A surface rich in hydroxyl groups, amides and flexible charged side chains is hard to grip, because water already satisfies most of its groups. A binder has to repay the cost of displacing that water with well-placed polar partners and whatever nonpolar packing it can find. That is the problem posed by this site on the HTH-type transcriptional regulator MgrA from Brachyspira.

The target sequence, which may be one domain of the protein, is: MENFIIGKLIKQLHIALENNFNKFSKKYKLTSSQMDILIFLIHNENKIVNQRDIENFLSLSNPTIAGTLLRLEKKGFIIRKISSKDKRYKEIYLTDKSRELKDIIFKYIRDNDNKMFLNMSEEEKENLKNIITKILNNIQK

The starting design, a minibinder of 64 residues, is: QEEPLDASPHGFLEMYLDAVLEGDKKLMKRLRKAAKKDPDLYAETVALAADRGQDADEFKRAMQ

Backbone model:
């Protein structure tokens, strides 16, 4: 019965984080899924990224990712090129429009982390990480 | 030339959110027709919107 409350708090935390990210994404005329993809691409800017890499990262279906990439391309945030090494794949590149968001995105991530972990020691954050990982492992058996 | 509608709740929600952001009335009309023809997709998308911190009531109103 008491552990029921912990599950409820975890759900509330998740929805609060989603709400904040939705507000941030909307400010830049992007869905949260579109923004998630941009964040992934920015983090992996020094690598060649294709659609399969994004599918693995987001764990979403191929048609849904393809549609989201198409909309990002139409908005001018990415371009897709057929790979010279393997013509079965399109490589995905950021545009200048996306790179202009880079500092804004990093600031959002930093500000969110600072707010989330305010007055928490590094030990407290590490313990939280371990506890959440244990819970995830128990649920995903 | 038209993007095919996504029959998954995640894809459907994504298209709806994008249509709202862009003011895409044509896509919104297509989504509304699809939601009426597929009550399971509609219901699953309502639940997903709530789980994703979106305004599920606004989605319901838009699909009517």
């Amino acid at each position: 019965m008491e552990n029921f409350i912990i599950g409820k708090l975890i759900k509330q935390l998740h929805i609060a984080l989603e709400n904040n990210f939705n507000k941030f994404s909307k400010k830049y005329k992007l869905t949260s899924s579109q923004m998630d993809i941009l964040i992934f691409l920015i983090h992996n800017e020094n690598k060649i990224v294709n659609q399969r890499d994004i599918e693995n990262f987001l764990s979403l279906s191929n048609p849904t990712i393809a549609g989201t990439l198409l909309r990002l391309e139409k908005k001018g945030f990415i371009i897709r090129k057929i790979s010279s090494k393997d013509k079965r794949y399109k490589e995905i590149y950021l545009t200048d429009k996306s790179r202009e968001l880079k500092d804004i995105i990093f600031k959002y991530i930093r500000d969110n982390d600072n707010k989330m972990f305010l007055n928490m020691s590094e030990e407290e954050k590490e313990n939280l990480k371990n506890i959440i990982t244990k819970i995830l492992n128990n649920i995903q058996k | 030339q038209e993007e095919p509608l996504d029959a998954s709740p995640h894809g459907f929600l994504e298209m709806y959110l994008d249509a709202v952001l862009e003011g895409d009335k044509k896509l919104m009309k297509r989504l509304r027709k699809a939601a009426k023809k597929d009550p399971d997709l509609y219901a699953e998308t309502v639940a997903l919107a709530a789980d994703r911190g979106q305004d599920a009531d606004e989605f319901k109103r838009a699909m009517q």

All structures and outcomes here are computed predictions, and none has been measured. Each variant is made from the current lead and compared with it, beginning with the starting design.

## Along the first helix

Binder E14 hydrogen-bonds to target T31, S33 and Q34, binder L17 rests on target T31, and binder L21 lies against target K26, K29, L30 and T31. What happens with E14R, L17F and L21V together?

The variant ranks far worse and cannot be placed reliably on the target. Charge reversal, added bulk and shortened reach could each be responsible, but their effects cannot be separated.

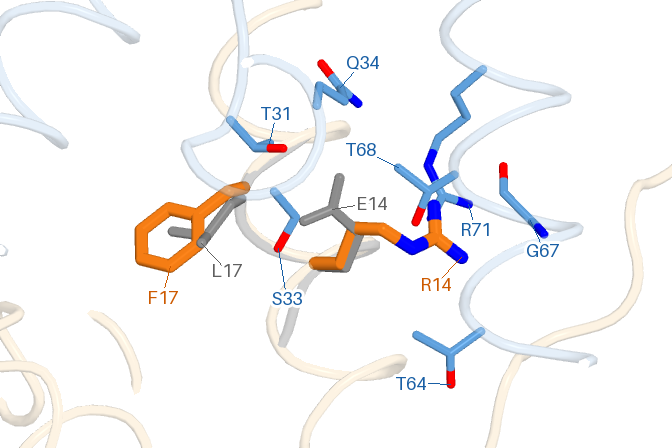
E14R and L17F are overlaid on the earlier design's pose, with old side chains gray, new ones orange, and target residues, including T31, S33, Q34 and R71, blue. Throughout, dashed lines are the polar contacts of just the one model drawn; a bond that most other predictions lack is treated as absent in the text.

## Across two helices

Binder R52 forms a salt bridge with target E18 and hydrogen-bonds to target S32 and S33, while its backbone bonds to target N22. How does R52H fare alongside E14S and L21E, which alter two binder residues touching target T31?

The modelled interface deteriorates sharply, leaving no trustworthy arrangement to inspect. Serine may be too short for the bonds glutamate makes, and a charge may suit leucine's place poorly, but no single replacement can be blamed.

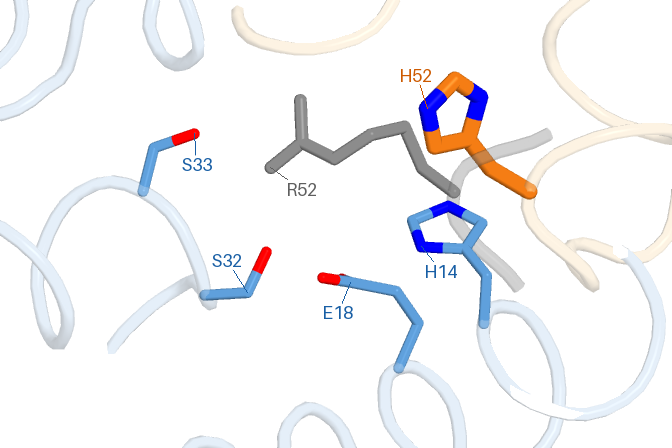
R52H is shown with target H14, E18, S32 and S33.

## Methionine at position 21

Can L21M, another nonpolar side chain, match leucine's fit against target K26, K29, L30 and T31?

It ranks lower. Binder M21 keeps the rest of the patch but loses target K26, and a new salt bridge from binder D18 to target R71 does not compensate. Leucine's branched shape probably matters as well as its nonpolar character.

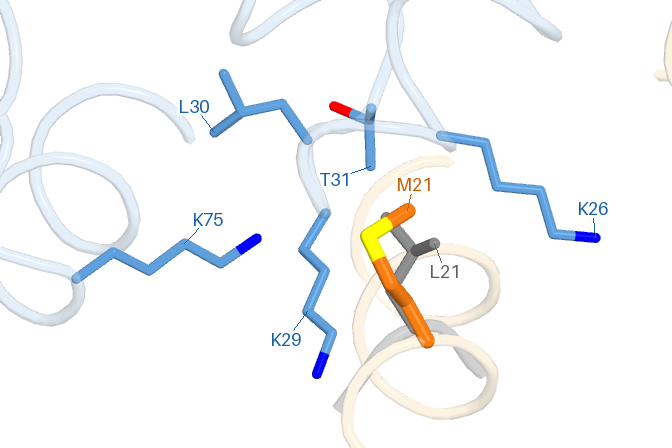
L21M is shown with target K26, K29, L30, T31 and K75.

## Two aspartates and a leucine

Binder D6, in the opening loop, hydrogen-bonds to target T64. Binder D18, on the first helix, bonds to target Q34, leans on target R71 and pairs with target K75. What follows from D6M and D18S, with L21I at the patch around target L30?

This variant ranks much lower, and its position on the target is uncertain. Removing two carboxylates that have polar partners is a plausible cause, though isoleucine's different branching may contribute.

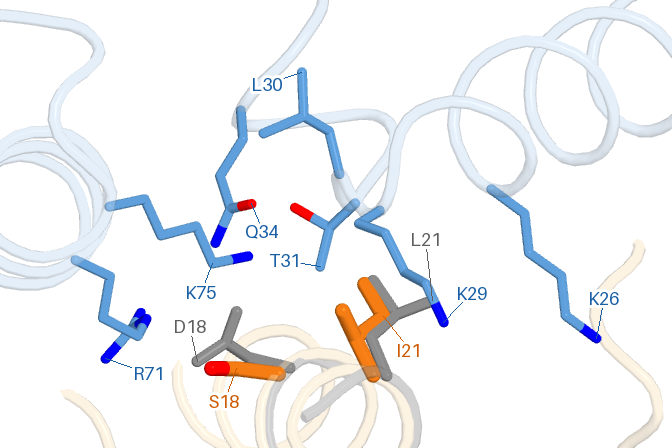
L21I and D18S are overlaid on the earlier design's pose, near target K26, K29, L30, T31, Q34, R71 and K75.

## Aspartate at position 3

Binder E3, also in the opening loop, touches target L70 and forms a salt bridge with target R71. What does E3D do, keeping the charge but removing one methylene group?

The ranking falls steeply, and no dependable complex emerges. Length therefore seems important here, perhaps because glutamate can lie against target L70 while reaching its charged partner.

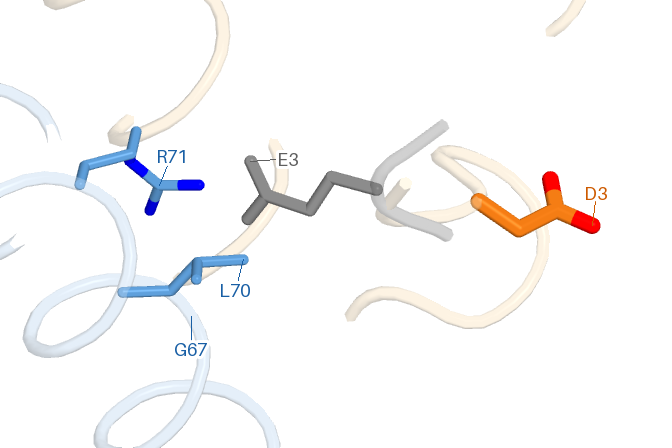
E3D is overlaid on the earlier design's pose beside target G67, L70 and R71.

## Lysine at position 6

D6K reverses the charge of the binder loop residue that bonds to target T64. How does the design respond?

It ranks worse. Binder K6 finds no lasting partner, binder E3 loses its salt bridge to target R71, and binder R52 loses its bond to target S33. Binder D18, G53 and Q54 gain interactions with target R71, N19 and N22, respectively. These scattered changes suggest that the aspartate helps set how the binder sits.

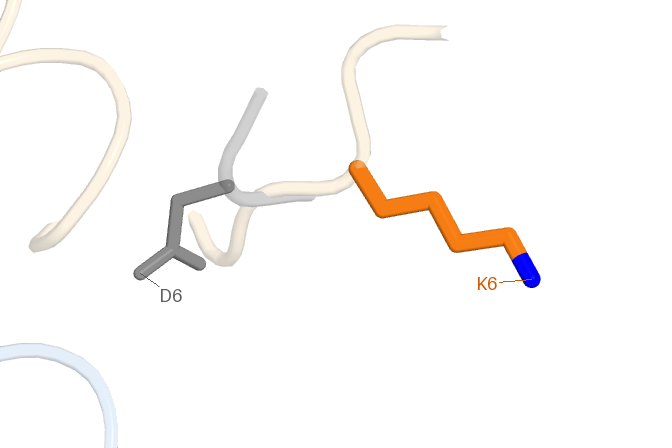
D6K is shown with the old binder laid onto the new pose, and no target residue is near enough to draw.

## Threonine at position 21

Binder L21 spans target K26, K29, L30 and T31. What is the effect of L21T, which puts a smaller, partly polar residue there?

The modelled interface deteriorates. Binder T21 packs only against target K29, so it is probably too short to cover the patch. Elsewhere, binder Q54 gains packing with target N22, and binder R52 loses its bond to target S32.

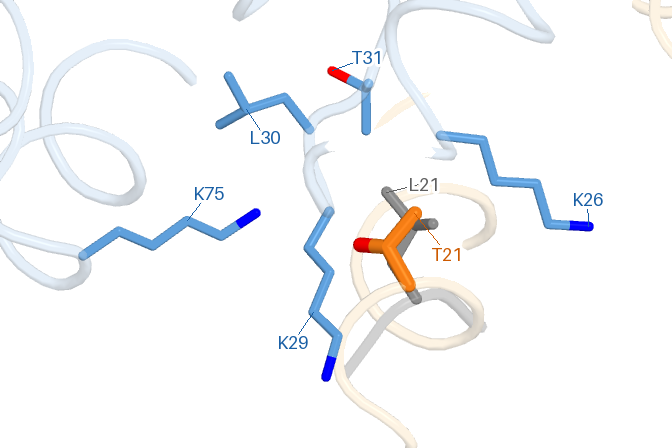
L21T is shown with target K26, K29, L30, T31 and K75.

## Asparagine at position 6

Asparagine resembles aspartate in size but is neutral. How does D6N fare at the binder's hydrogen bond to target T64?

It ranks far worse, with no convincing placement. Together with D6K, this suggests that the carboxylate, a strong hydrogen-bond acceptor, suits this position. The contacts do not explain why the milder replacement costs more.

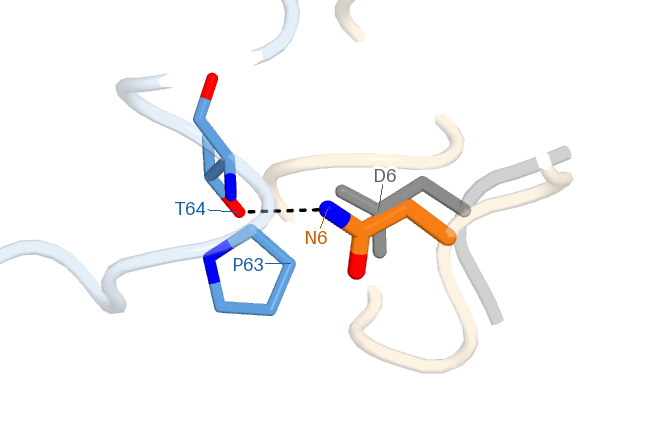
D6N is shown with target P63 and T64.

## Arginine at position 54

Binder Q54, in the loop after the third helix, hydrogen-bonds to target N22. What comes of Q54R?

The variant ranks lower. Binder R54 keeps that bond, packs against target N22 and adds a bond to target S32. However, binder L21 loses target K26, and binder R52 loses its bond to target S33. The longer side chain may gain local contacts at the expense of the wider fit.

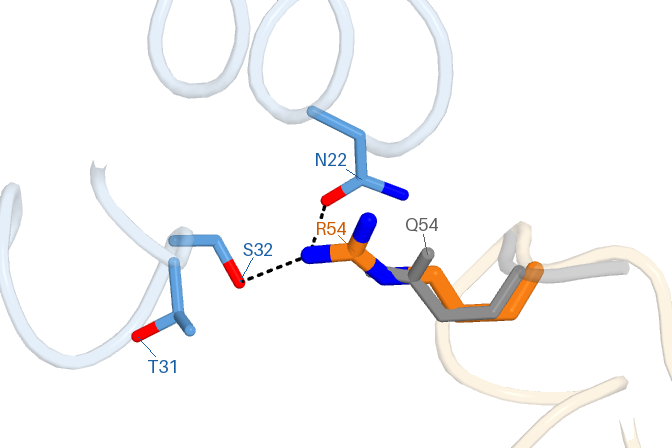
Q54R is shown with target N22, T31 and S32.

## Lysine at position 52

On the third helix, binder R52 engages target E18, S32 and S33, with a backbone bond to target N22. How does R52K, which keeps the positive charge, compare?

It ranks better and becomes the current lead. Binder K52 retains only the backbone bond, so the contacts alone do not explain the gain. Possibly arginine's polar bonds fail to repay the cost of stripping water from it and holding it still.

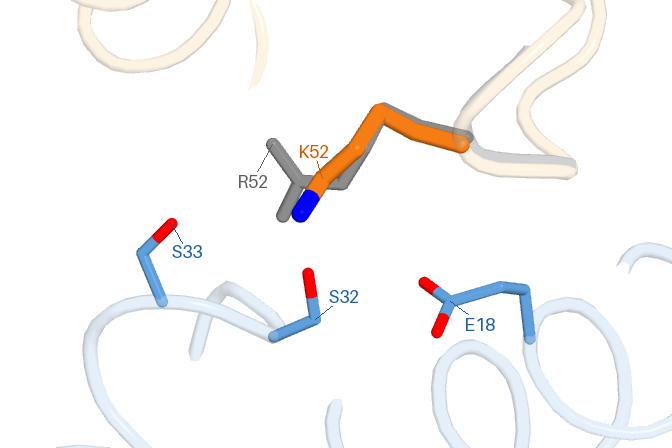
R52K is shown with target E18, S32 and S33.

## Glutamine at position 15

Binder M15, on the first helix, only grazes target R71. Does M15Q make a difference?

The modelled interface deteriorates, and binder Q15 has no persistent target contact. So faint a lost contact explains little. Methionine may instead support the binder's own packing in a way that polar glutamine cannot.

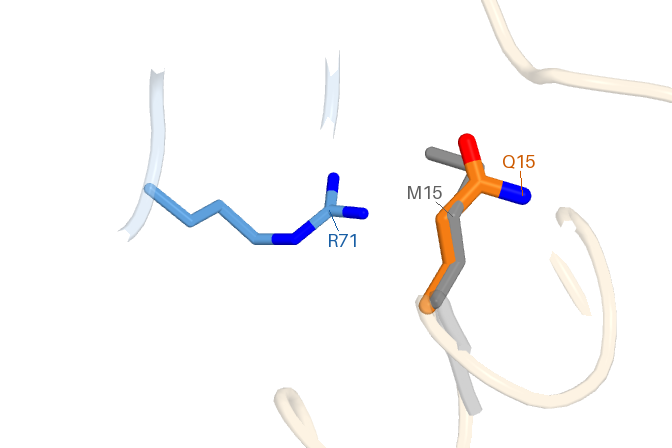
M15Q is shown with target R71.

## Positions 14, 20 and 28

In the current lead, binder E14 bonds to target T31 and Q34, while binder V20 and M28, on the first and second helices, have no regular target partners. What do E14D, V20K and M28L do together?

The modelled interface improves, and all three join R52K in the current lead. Binder D14 keeps its bond and packing with target T31, trades target Q34 for T68, and gains a salt bridge with target R71. Binder K20 and L28 make no steady contacts. The shorter acid's new partners offer a likely explanation, but no variant isolates its contribution.

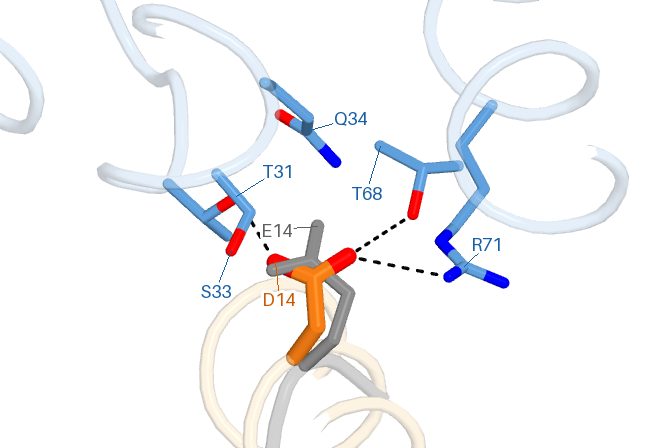
E14D is shown with target T31, S33, Q34, T68 and R71.

## Histidine at position 51

Binder D51, on the third helix, makes a backbone hydrogen bond to target H14. What does D51H change?

The ranking stays about level, so the current lead is kept. Binder H51 preserves the bond and adds packing against target H14. A backbone bond can plausibly tolerate either side chain, and the added contact brings no clear benefit.

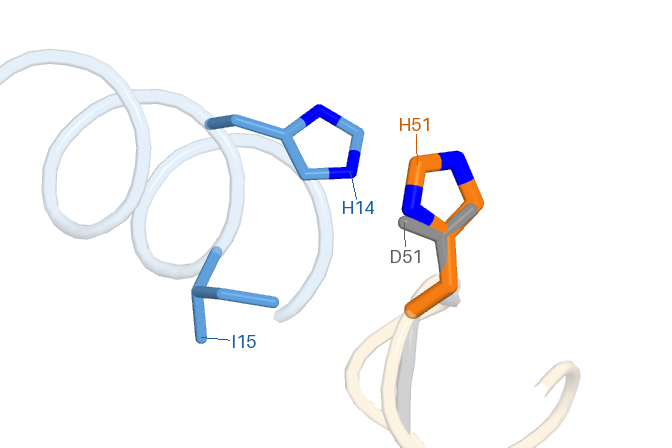
D51H is shown with target H14 and I15.

## Polar residues on the first helix

Binder H10 rests against target L60, binder M15 brushes target R71, and binder L21 covers the patch around target L30. How do H10E, M15Q and L21N fare together?

They rank worse. Binder E10 still meets target L60, but binder Q15 has no steady partner and binder N21 only skims its patch. Binder D18 gains a salt bridge with target R71, while binder K20 comes near the like-charged target K26. Earlier single replacements make positions 15 and 21 the likely causes, leaving the effect of H10E unknown.

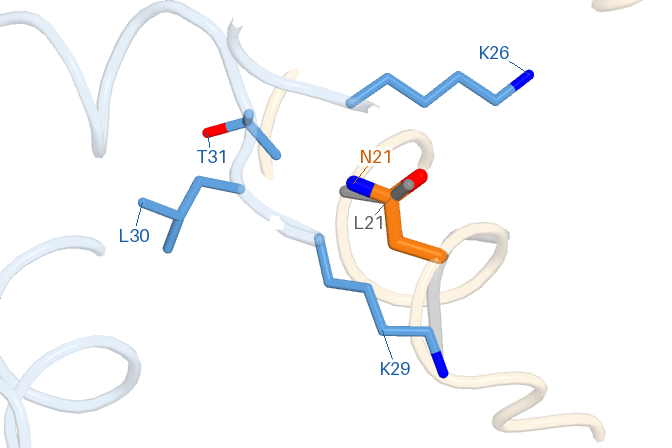
L21N is shown with target K26, K29, L30 and T31.

## Positions 7, 27 and 51

Binder A7, in the opening loop, and binder L27, on the second helix, lack lasting target contacts, whereas binder D51 has its backbone bond to target H14. What results from A7L, L27T and D51H?

The variant ranks higher, and all three replacements are carried forward. Binder H51 again bonds to and packs against target H14, while binder L7 and T27 gain no steady partners. Since D51H alone makes little difference, the gain probably needs at least one of the others, perhaps acting through the binder's conformation. The contacts do not reveal how.

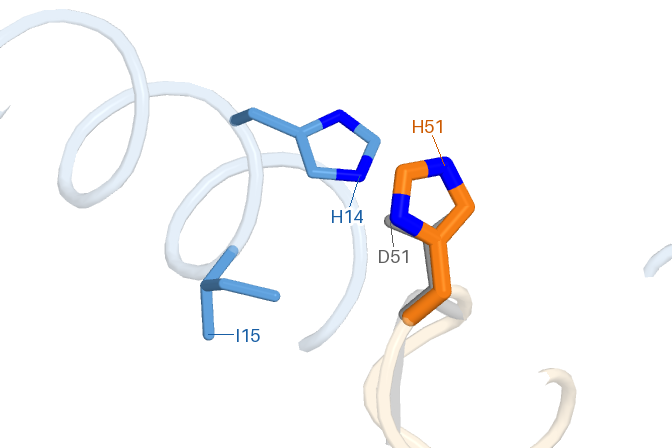
D51H is shown in this combination with target H14 and I15.

## Positions 3, 22 and 54

Binder E3 meets target L70 and R71, binder E22 on the first helix forms a salt bridge with target K75, and binder Q54 bonds to target N22. What happens with E3D, E22K and Q54L?

The modelled interface deteriorates greatly, and the current lead stands. Binder D3 pairs with target R71 and K74 but loses target L70. Binder K22 loses target K75, plausibly through repulsion, and binder L54 touches target N22 without a hydrogen bond. The bonds from binder D14 to target T68 and from binder G53 to target N22 also disappear. E3D is costly alone in the starting design, but all three replacements may contribute here.

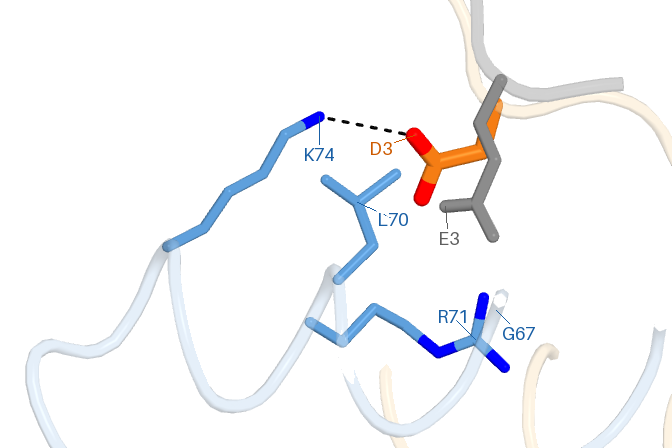
E3D is shown with target G67, L70, R71 and K74.

## What the predictions favor

The best design carries A7L, E14D, V20K, L27T, M28L, D51H and R52K. It ranks far better than the start, and its interface is predicted with confidence.

Its sequence is: QEEPLDLSPHGFLDMYLDAKLEGDKKTLKRLRKAAKKDPDLYAETVALAAHKGQDADEFKRAMQ

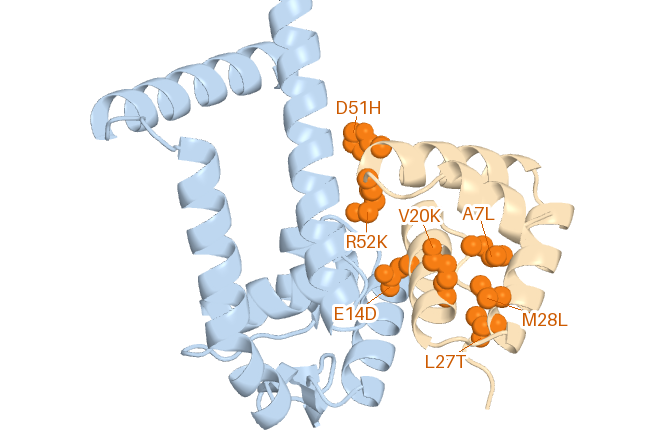
The final complex is shown with the target pale blue, the binder pale orange, and side chains that differ from the start as orange spheres.

The predictions favor a binder that presents acids of suitable length to the target's basic and hydroxyl groups. The clearest cases are glutamate at binder position 3, reaching target L70 and R71, and aspartate at position 6, facing target T64. Binder D14, D18 and E22 extend this acidic face toward target R71 and K75, although these positions change only in combinations.

Leucine is preferred at binder position 21, where it covers the patch from target K26 to T31, and methionine is preferred to glutamine at position 15. Binder S8, H10 and L17 add contacts with target T64, L60 and T31, respectively, but their individual value is untested. Around target N22, the predictions favor lysine at binder position 52 and glutamine at 54, with a backbone bond from binder G53 between them.

They disfavor shortening the binder's acid at position 3, removing the charge at 6, using smaller, polar or unbranched side chains at 21, and placing arginine at 52 or 54. Positive charges at binder positions 14 and 22 are also suspect. On this polar site, extra contacts alone do not ensure a higher rank, and the reach and shape of each side chain appear to matter more.